Engineer: The surface this nanobody covers takes in a helix, neighbouring strands and loops of a bacterial putative Se/S carrier protein-like domain-containing protein. Numbering runs sequentially along each chain, with no antibody scheme.

The target is: MAQGVILFPSIHFALRAEKLVKQKGILHKLIPVPRHLSSDCGVCLRVPWEKKEEVLGILGQGSVKVDGAHPLPDKS

The starting nanobody is: EVQLVESGGGLVQPGRSLTLSCAASGFSIINAPVGWYRQAPGKQRELVAAIDRGGTEYADSVKGRFTISRDNAKNSIYLQMNSLRPEDTALYYCAAFSVRNAQFYWGQGTQVTVSS

Backbone model:
Amino acid sequence: MAQGVILFPSIHFALRAEKLVKQKGILHKLIPVPRHLSSDCGVCLRVPWEKKEEVLGILGQGSVKVDGAHPLPDKS
Amino acid sequence: EVQLVESGGGLVQPGRSLTLSCAASGFSIINAPVGWYRQAPGKQRELVAAIDRGGTEYADSVKGRFTISRDNAKNSIYLQMNSLRPEDTALYYCAAFSVRNAQFYWGQGTQVTVSS
Repeated sequence: MAQGVILFPSIHFALRAEKLVKQKGILHKLIPVPRHLSSDCGVCLRVPWEKKEEVLGILGQGSVKVDGAHPLPDKS
Repeated sequence: EVQLVESGGGLVQPGRSLTLSCAASGFSIINAPVGWYRQAPGKQRELVAAIDRGGTEYADSVKGRFTISRDNAKNSIYLQMNSLRPEDTALYYCAAFSVRNAQFYWGQGTQVTVSS
């Protein structure tokens, strides 16, 4: 299952995003921002990449500020 | 073991100051995203202040009055709270994200009560 990350401008938005995504039952985890990406926060939300648009919609409805979304390489 | 321990809370009069401390053990706060949150009875936990790669962030209600700082040598996080108001009354929590453990840690909280 391909993964991607949502980037945030602060840990406040990262924590709020995790709460909203958890409430919708979507697989997720807060992880450090990967080395090749840049973020003001340093923490990002990892989600299944096929759920990216659903997650962004949830976050938009919850007024969570997002700095970007990026696919992650599969390391299995 | 990982712990965050808050201290410095108490009862103070409006207009006075307090400094909250959060001592981290079991992991390093160097370059870690860190923050202070608060929760008043019957309300949701809300951000007070945070430090991360982009600098500092403050809730609008505390800007100009509160200052968050980090002391890497003491592995500690501080919140300087000036010009305290009754609406600042809450249980204050520190939070830190351990990059090594990929996990947020929270303290148990320290009570701040602002009342005349």

How do they meet?

Analyst: The target offers a hydrophobic patch, formed by helix residues I11 and L15 and strand residues L30, I31, P32 and V43, which the binder covers largely with CDR3. Beside it, the target's S10 and its loop from S39 to G42 meet CDR2. Every structure and binding outcome here is computed rather than measured.

Engineer: The first trial swaps G to H at position 54. Does that undermine what the starting design does well?

Analyst: Yes, it undermines predicted binding. In CDR2, G54 makes a backbone-to-backbone hydrogen bond with target D40, whereas the histidine variant cannot be placed reliably. This close approach may favor having no side chain.

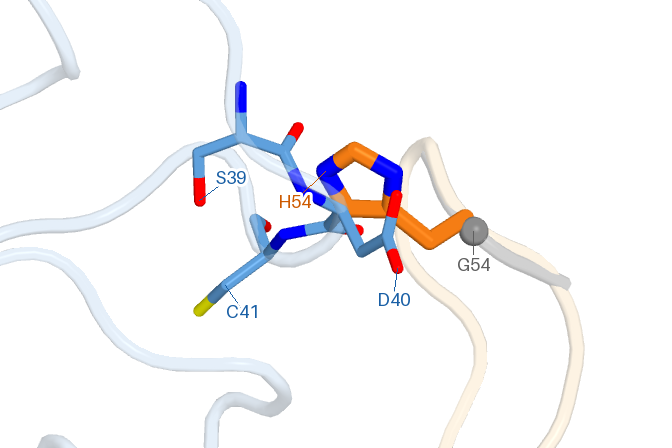
G to H at position 54, overlaid on the earlier pose, with the old residue gray, the new one orange, and target S39, D40 and C41 blue. Throughout, dashed lines are the polar contacts of just the one model drawn; the discussion ignores those that don't recur across predictions.

Engineer: Would E to N at position 57 make a stronger or a weaker candidate?

Analyst: Weaker, by prediction. E57 in CDR2 hydrogen-bonds to target S10, and with asparagine the binding arrangement is uncertain. The shorter, neutral side chain may not reach the serine.

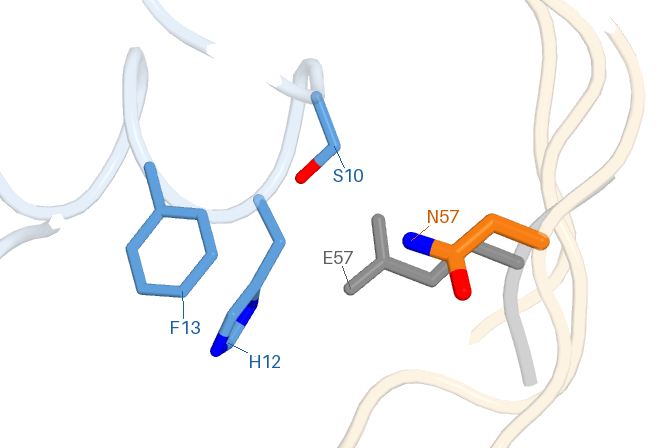
E to N at position 57, near target S10, H12 and F13.

Engineer: So if I swap V to A at position 99, does binding go down?

Analyst: No, it is predicted to go up, and this becomes the best design so far. Both residues rest against target P32 from CDR3. Alanine may fit that contact with less crowding, though the contacts alone don't explain the gain.

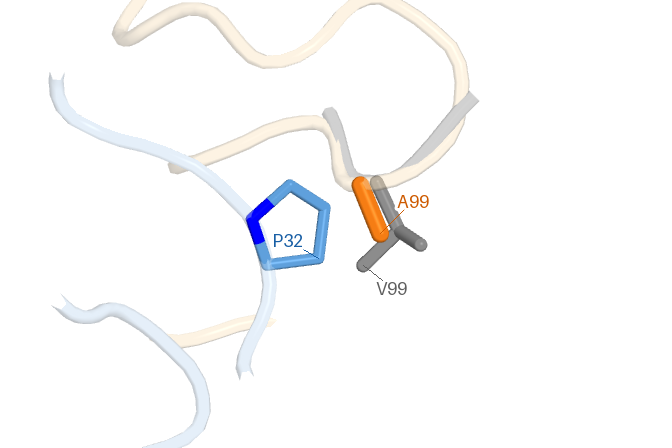
V to A at position 99, beside target P32.

Engineer: With A99 carried forward, what is the expected outcome of F to Y at position 97?

Analyst: Probably much diminished binding. F97 in CDR3 lies against target I31, P32 and V43, while the tyrosine variant has no dependable placement. I infer that the added hydroxyl is hard to accommodate in such nonpolar surroundings.

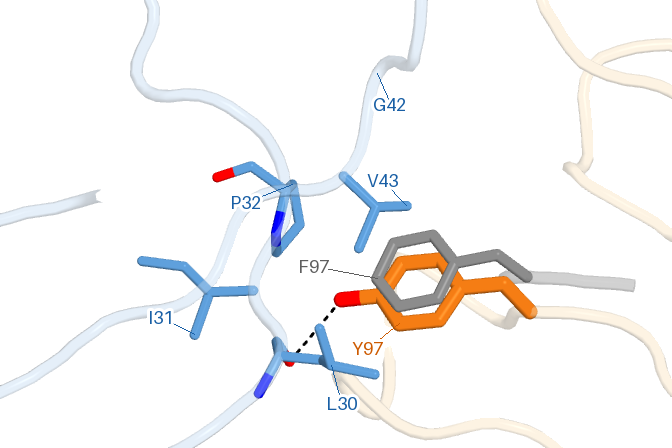
F to Y at position 97, among target L30, I31, P32 and V43.

Engineer: Claim: after P to A at position 33, the variant and the best design so far bind about equally. True or false?

Analyst: False; the variant is predicted to bind far worse. P33 in CDR1 touches target I11 and V43, and alanine yields no trustworthy complex. The ring's shape or stiffness may help in this design, but the cause is unresolved.

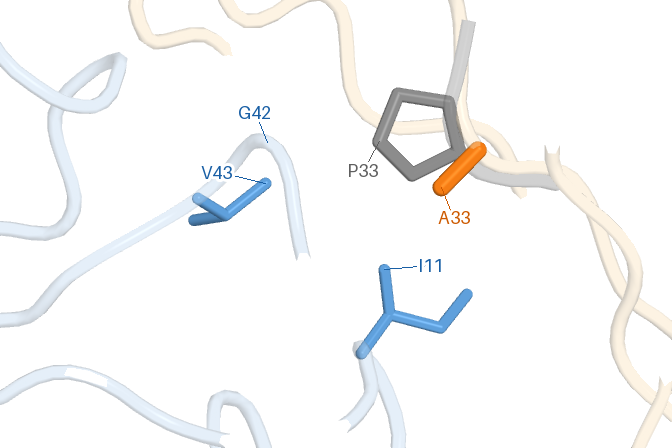
P to A at position 33, overlaid on the earlier pose near target I11, G42 and V43.

Engineer: Describe the change in predicted affinity from P to T at position 33.

Analyst: It falls sharply. Threonine has more bulk than alanine to offer target I11 and V43, yet this variant also lacks a convincing placement. Roughly matching proline's size is apparently not enough.

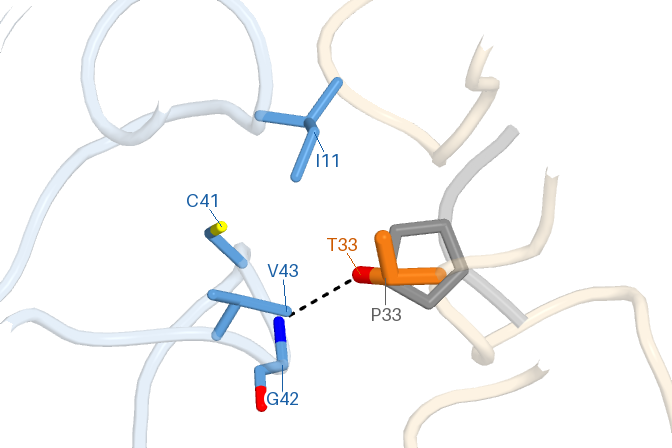
P to T at position 33, near target I11, C41, G42 and V43.

Engineer: Does V to A at position 34 undermine the best design so far?

Analyst: No, it builds on it, with better predicted binding, so A34 stays. Either residue in this CDR1 position only grazes target I11. Nearby, binder P33 gains contact with target G42, while binder R53 loses its backbone hydrogen bond to target D40. The benefit may be indirect, through how the loops settle.

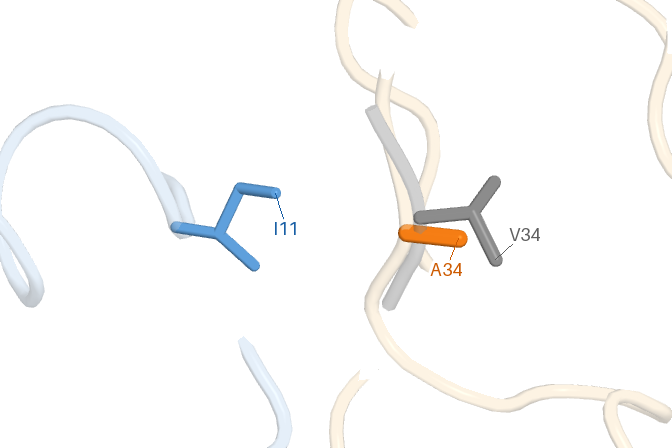
V to A at position 34, near target I11.

Engineer: Would F to L at position 97 give a stronger or a weaker candidate?

Analyst: Much weaker, the prediction suggests. Phenylalanine here spans target L30, I31, P32 and V43, and no reliable complex emerges with leucine. Taken with tyrosine, this suggests the site prefers a broad aromatic ring without a polar tip.

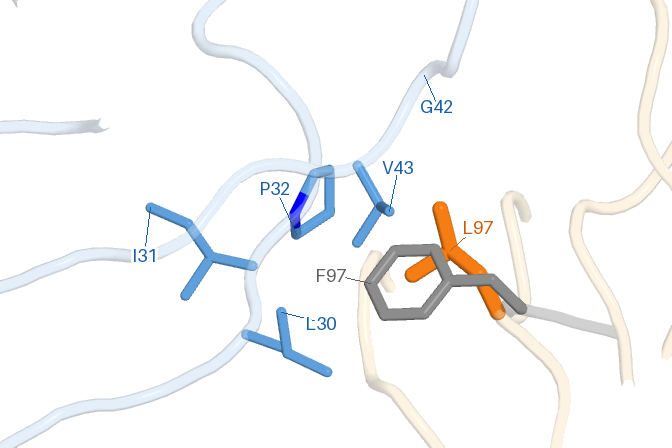
F to L at position 97, among target L30, I31, P32 and V43.

Engineer: If I introduce I to L at position 29, does binding go down?

Analyst: No, predicted binding holds steady, and I29 is kept. Neither side chain at this CDR1 position touches the target consistently. Binder R53 picks up contact with target S39, without an evident benefit.

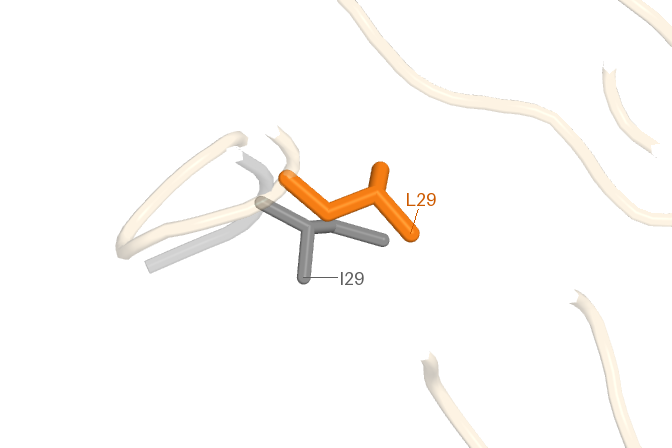
I to L at position 29, with no target residue close enough to draw.

Engineer: What is the expected outcome of D to K at position 52?

Analyst: Probably diminished binding. D52 in CDR2 sits against target C41 and hydrogen-bonds to the backbone of target G42. Lysine instead bonds to the backbone of target P9 and touches target D40, while binder G54 loses its bond to D40. The longer, positive side chain seems to gain less than it displaces.

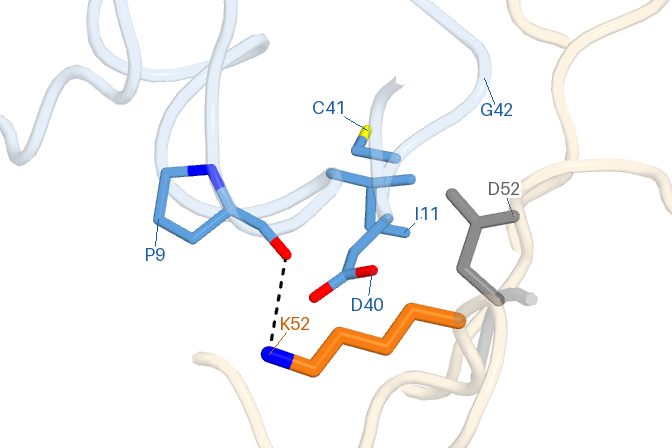
D to K at position 52, near target P9, D40, C41 and G42.

Engineer: Claim: E to N at position 57, now with A34 and A99 in place, leaves binding about equal. True or false?

Analyst: False; modelled binding is far worse. Glutamate's hydrogen bond to target S10 gives way to a glancing touch, which supports the idea that reach matters. Binder D52 also loses its bond to target G42, and although binder R53 regains its backbone bond to target D40, that apparently does not compensate.

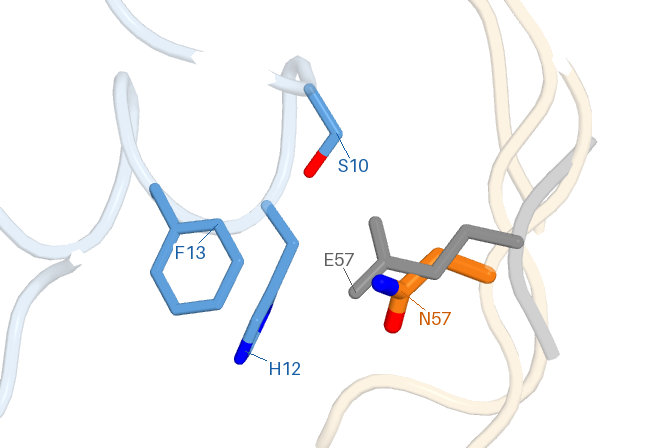
E to N at position 57, beside target S10, H12 and F13.

Engineer: Describe the change in predicted affinity from E to G at position 57.

Analyst: It falls steeply. Glycine has no side chain to bond with target S10, and the variant's position on the target is uncertain. Both replacements point to a need for glutamate's length, its charge, or both.

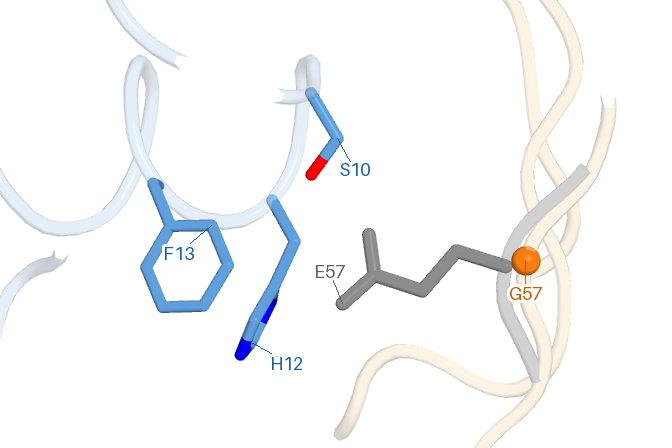
E to G at position 57, overlaid on the earlier pose near target S10, H12 and F13.

Engineer: Does A to E at position 102 undermine what the best design so far does well?

Analyst: No, it is predicted to build on it, and E102 is carried forward. This CDR3 position keeps its backbone hydrogen bond to target K29 and now also lies against target K29 and P32. Binder R53 gains contact with target S39. The longer side chain probably helps by covering more surface, and its negative charge may suit the lysine, though no salt bridge is evident.

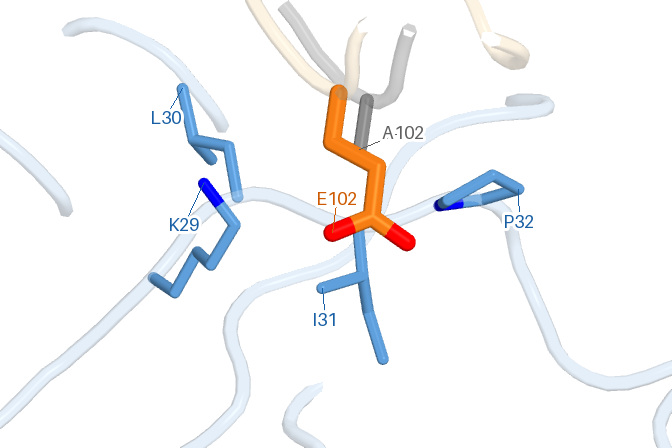
A to E at position 102, alongside target K29, L30, I31 and P32.

Engineer: Would A to R at position 34 make a stronger or a weaker candidate?

Analyst: Weaker, as computed. Arginine, like alanine, only brushes target I11. Binder P33 gains contact with I11, and binder R53 trades its contact with target S39 for a backbone bond to target D40. With alanine ahead of both valine and arginine, a small residue seems to suit this position.

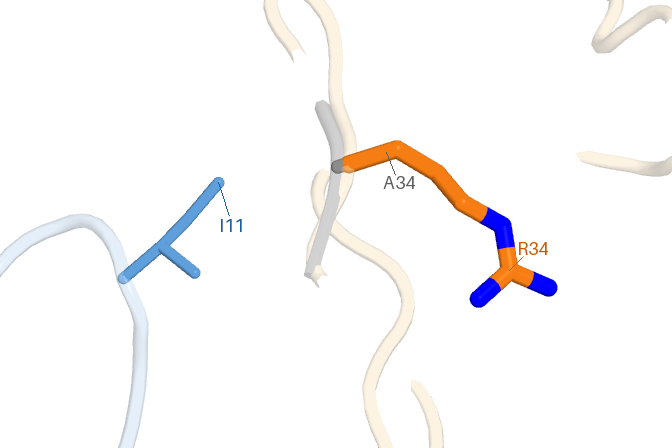
A to R at position 34, near target I11.

Engineer: So if I swap P to S at position 33, does binding go down?

Analyst: No, it holds steady in the prediction, and P33 stays. Proline's contacts with target G42 and V43 are replaced by a hydrogen bond to the G42 backbone. That bond may repay the lost packing, where alanine has no hydroxyl and branched threonine may fit poorly. Those trials came before A34 and E102, however, so the background could also explain the difference.

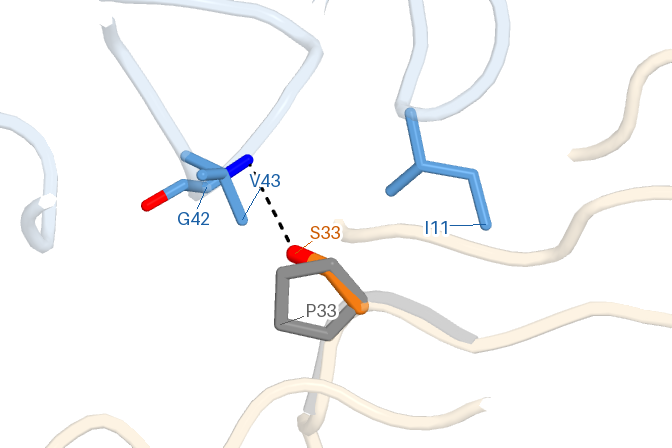
P to S at position 33, near target I11, G42 and V43.

Engineer: What is the expected outcome of D to L at position 52?

Analyst: Probably greatly diminished binding. Leucine touches target S10 but gives up aspartate's contact with target C41 and bond to target G42. Binder R53 also comes away from target S39 and D40. A nonpolar side chain cannot supply that hydrogen bond, which may loosen CDR2 from the loop.

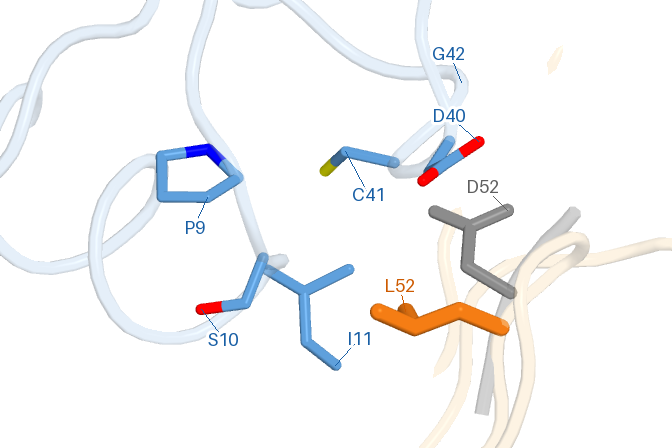
D to L at position 52, near target S10, D40, C41 and G42.

Engineer: Claim: D to N at position 52 binds about as well as the best design so far. True or false?

Analyst: False; it is predicted to bind worse. Asparagine keeps contact with target C41 and adds target D40, but the bond to target G42 goes, as do binder R53's contacts with target S39 and D40. Since the shapes are so similar, the carboxylate itself seems to matter, plausibly as an acceptor for a backbone NH.

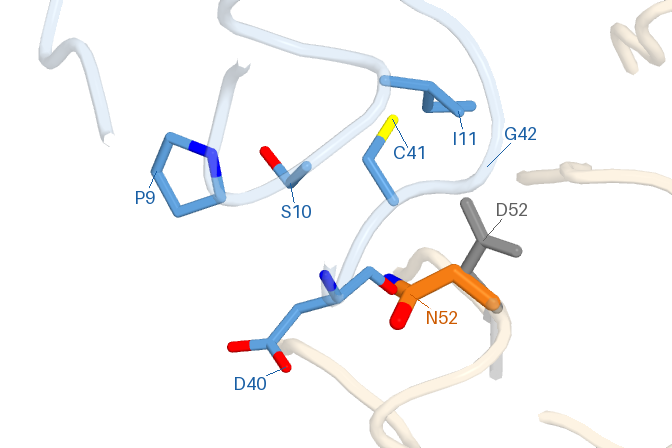
D to N at position 52, near target D40, C41 and G42.

Engineer: Describe the change in predicted affinity from G to D at position 35.

Analyst: It drops a long way. G35 in CDR1 makes only faint contact with target I11, and the aspartate variant cannot be positioned with confidence. There may be little room for a side chain, especially a charged one next to hydrophobic residues.

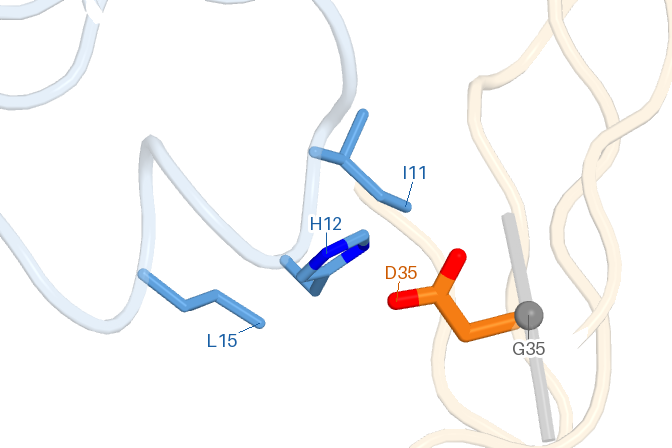
G to D at position 35, near target I11, H12 and L15.

Engineer: Does G to R at position 54 undermine the best design so far?

Analyst: Yes, predicted binding weakens. Arginine touches target D40, but glycine's backbone bond to it disappears. Binder R53 loses contact with target S39 and D40, while binder P33 gains target I11. Read with the histidine trial, this suggests backbone fit counts for more than offering D40 an opposite charge.

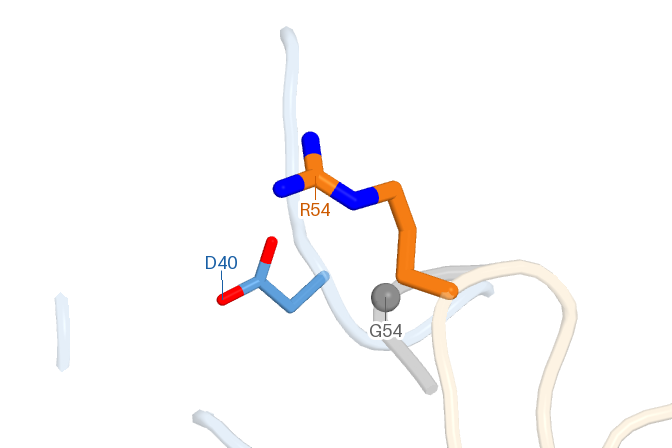
G to R at position 54, beside target D40.

Engineer: Which design comes out best overall?

Analyst: The one combining V to A at position 34, V to A at position 99 and A to E at position 102. Its predicted binding is far better than the start's, and its interface is modelled with confidence.

Its sequence is: EVQLVESGGGLVQPGRSLTLSCAASGFSIINAPAGWYRQAPGKQRELVAAIDRGGTEYADSVKGRFTISRDNAKNSIYLQMNSLRPEDTALYYCAAFSARNEQFYWGQGTQVTVSS

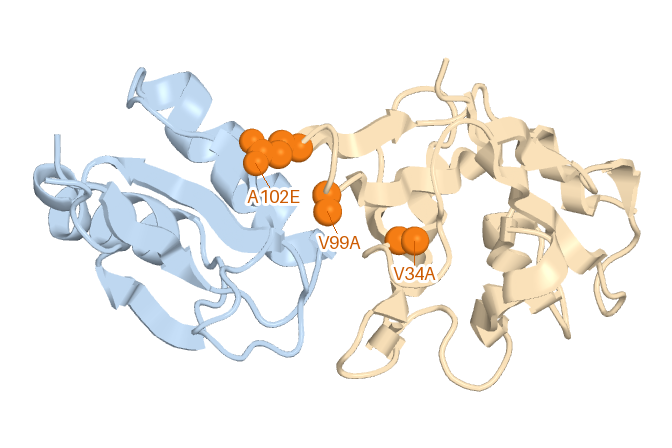
The whole final complex, with the target pale blue, the binder pale orange, and the changed side chains A34, A99 and E102 as orange spheres.

Engineer: What does this target want from a binder?

Analyst: The predictions favor hydrophobic cover over the helix and strands, with precise hydrogen bonds to the loops. Binder F97 spans target L30, I31, P32 and V43, and is strongly preferred to tyrosine or leucine. Binder F104 bridges helix and strands, while binder Y37 and W106 meet target L15, binder L47 meets target H12, and binder A50 meets target I11, though no trial tests those positions.

On the polar side, they favor aspartate at 52 for the backbone of target G42, glycine at 54 for the backbone of target D40, and glutamate at 57 for target S10. Glutamate at 102 suits target K29 and P32, alanine suits positions 34 and 99, and position 33 takes proline or, in the final background, serine. They argue against alanine or threonine at 33, bulk at 34 or 54, aspartate at 35, and giving up the carboxylates at 52 and 57.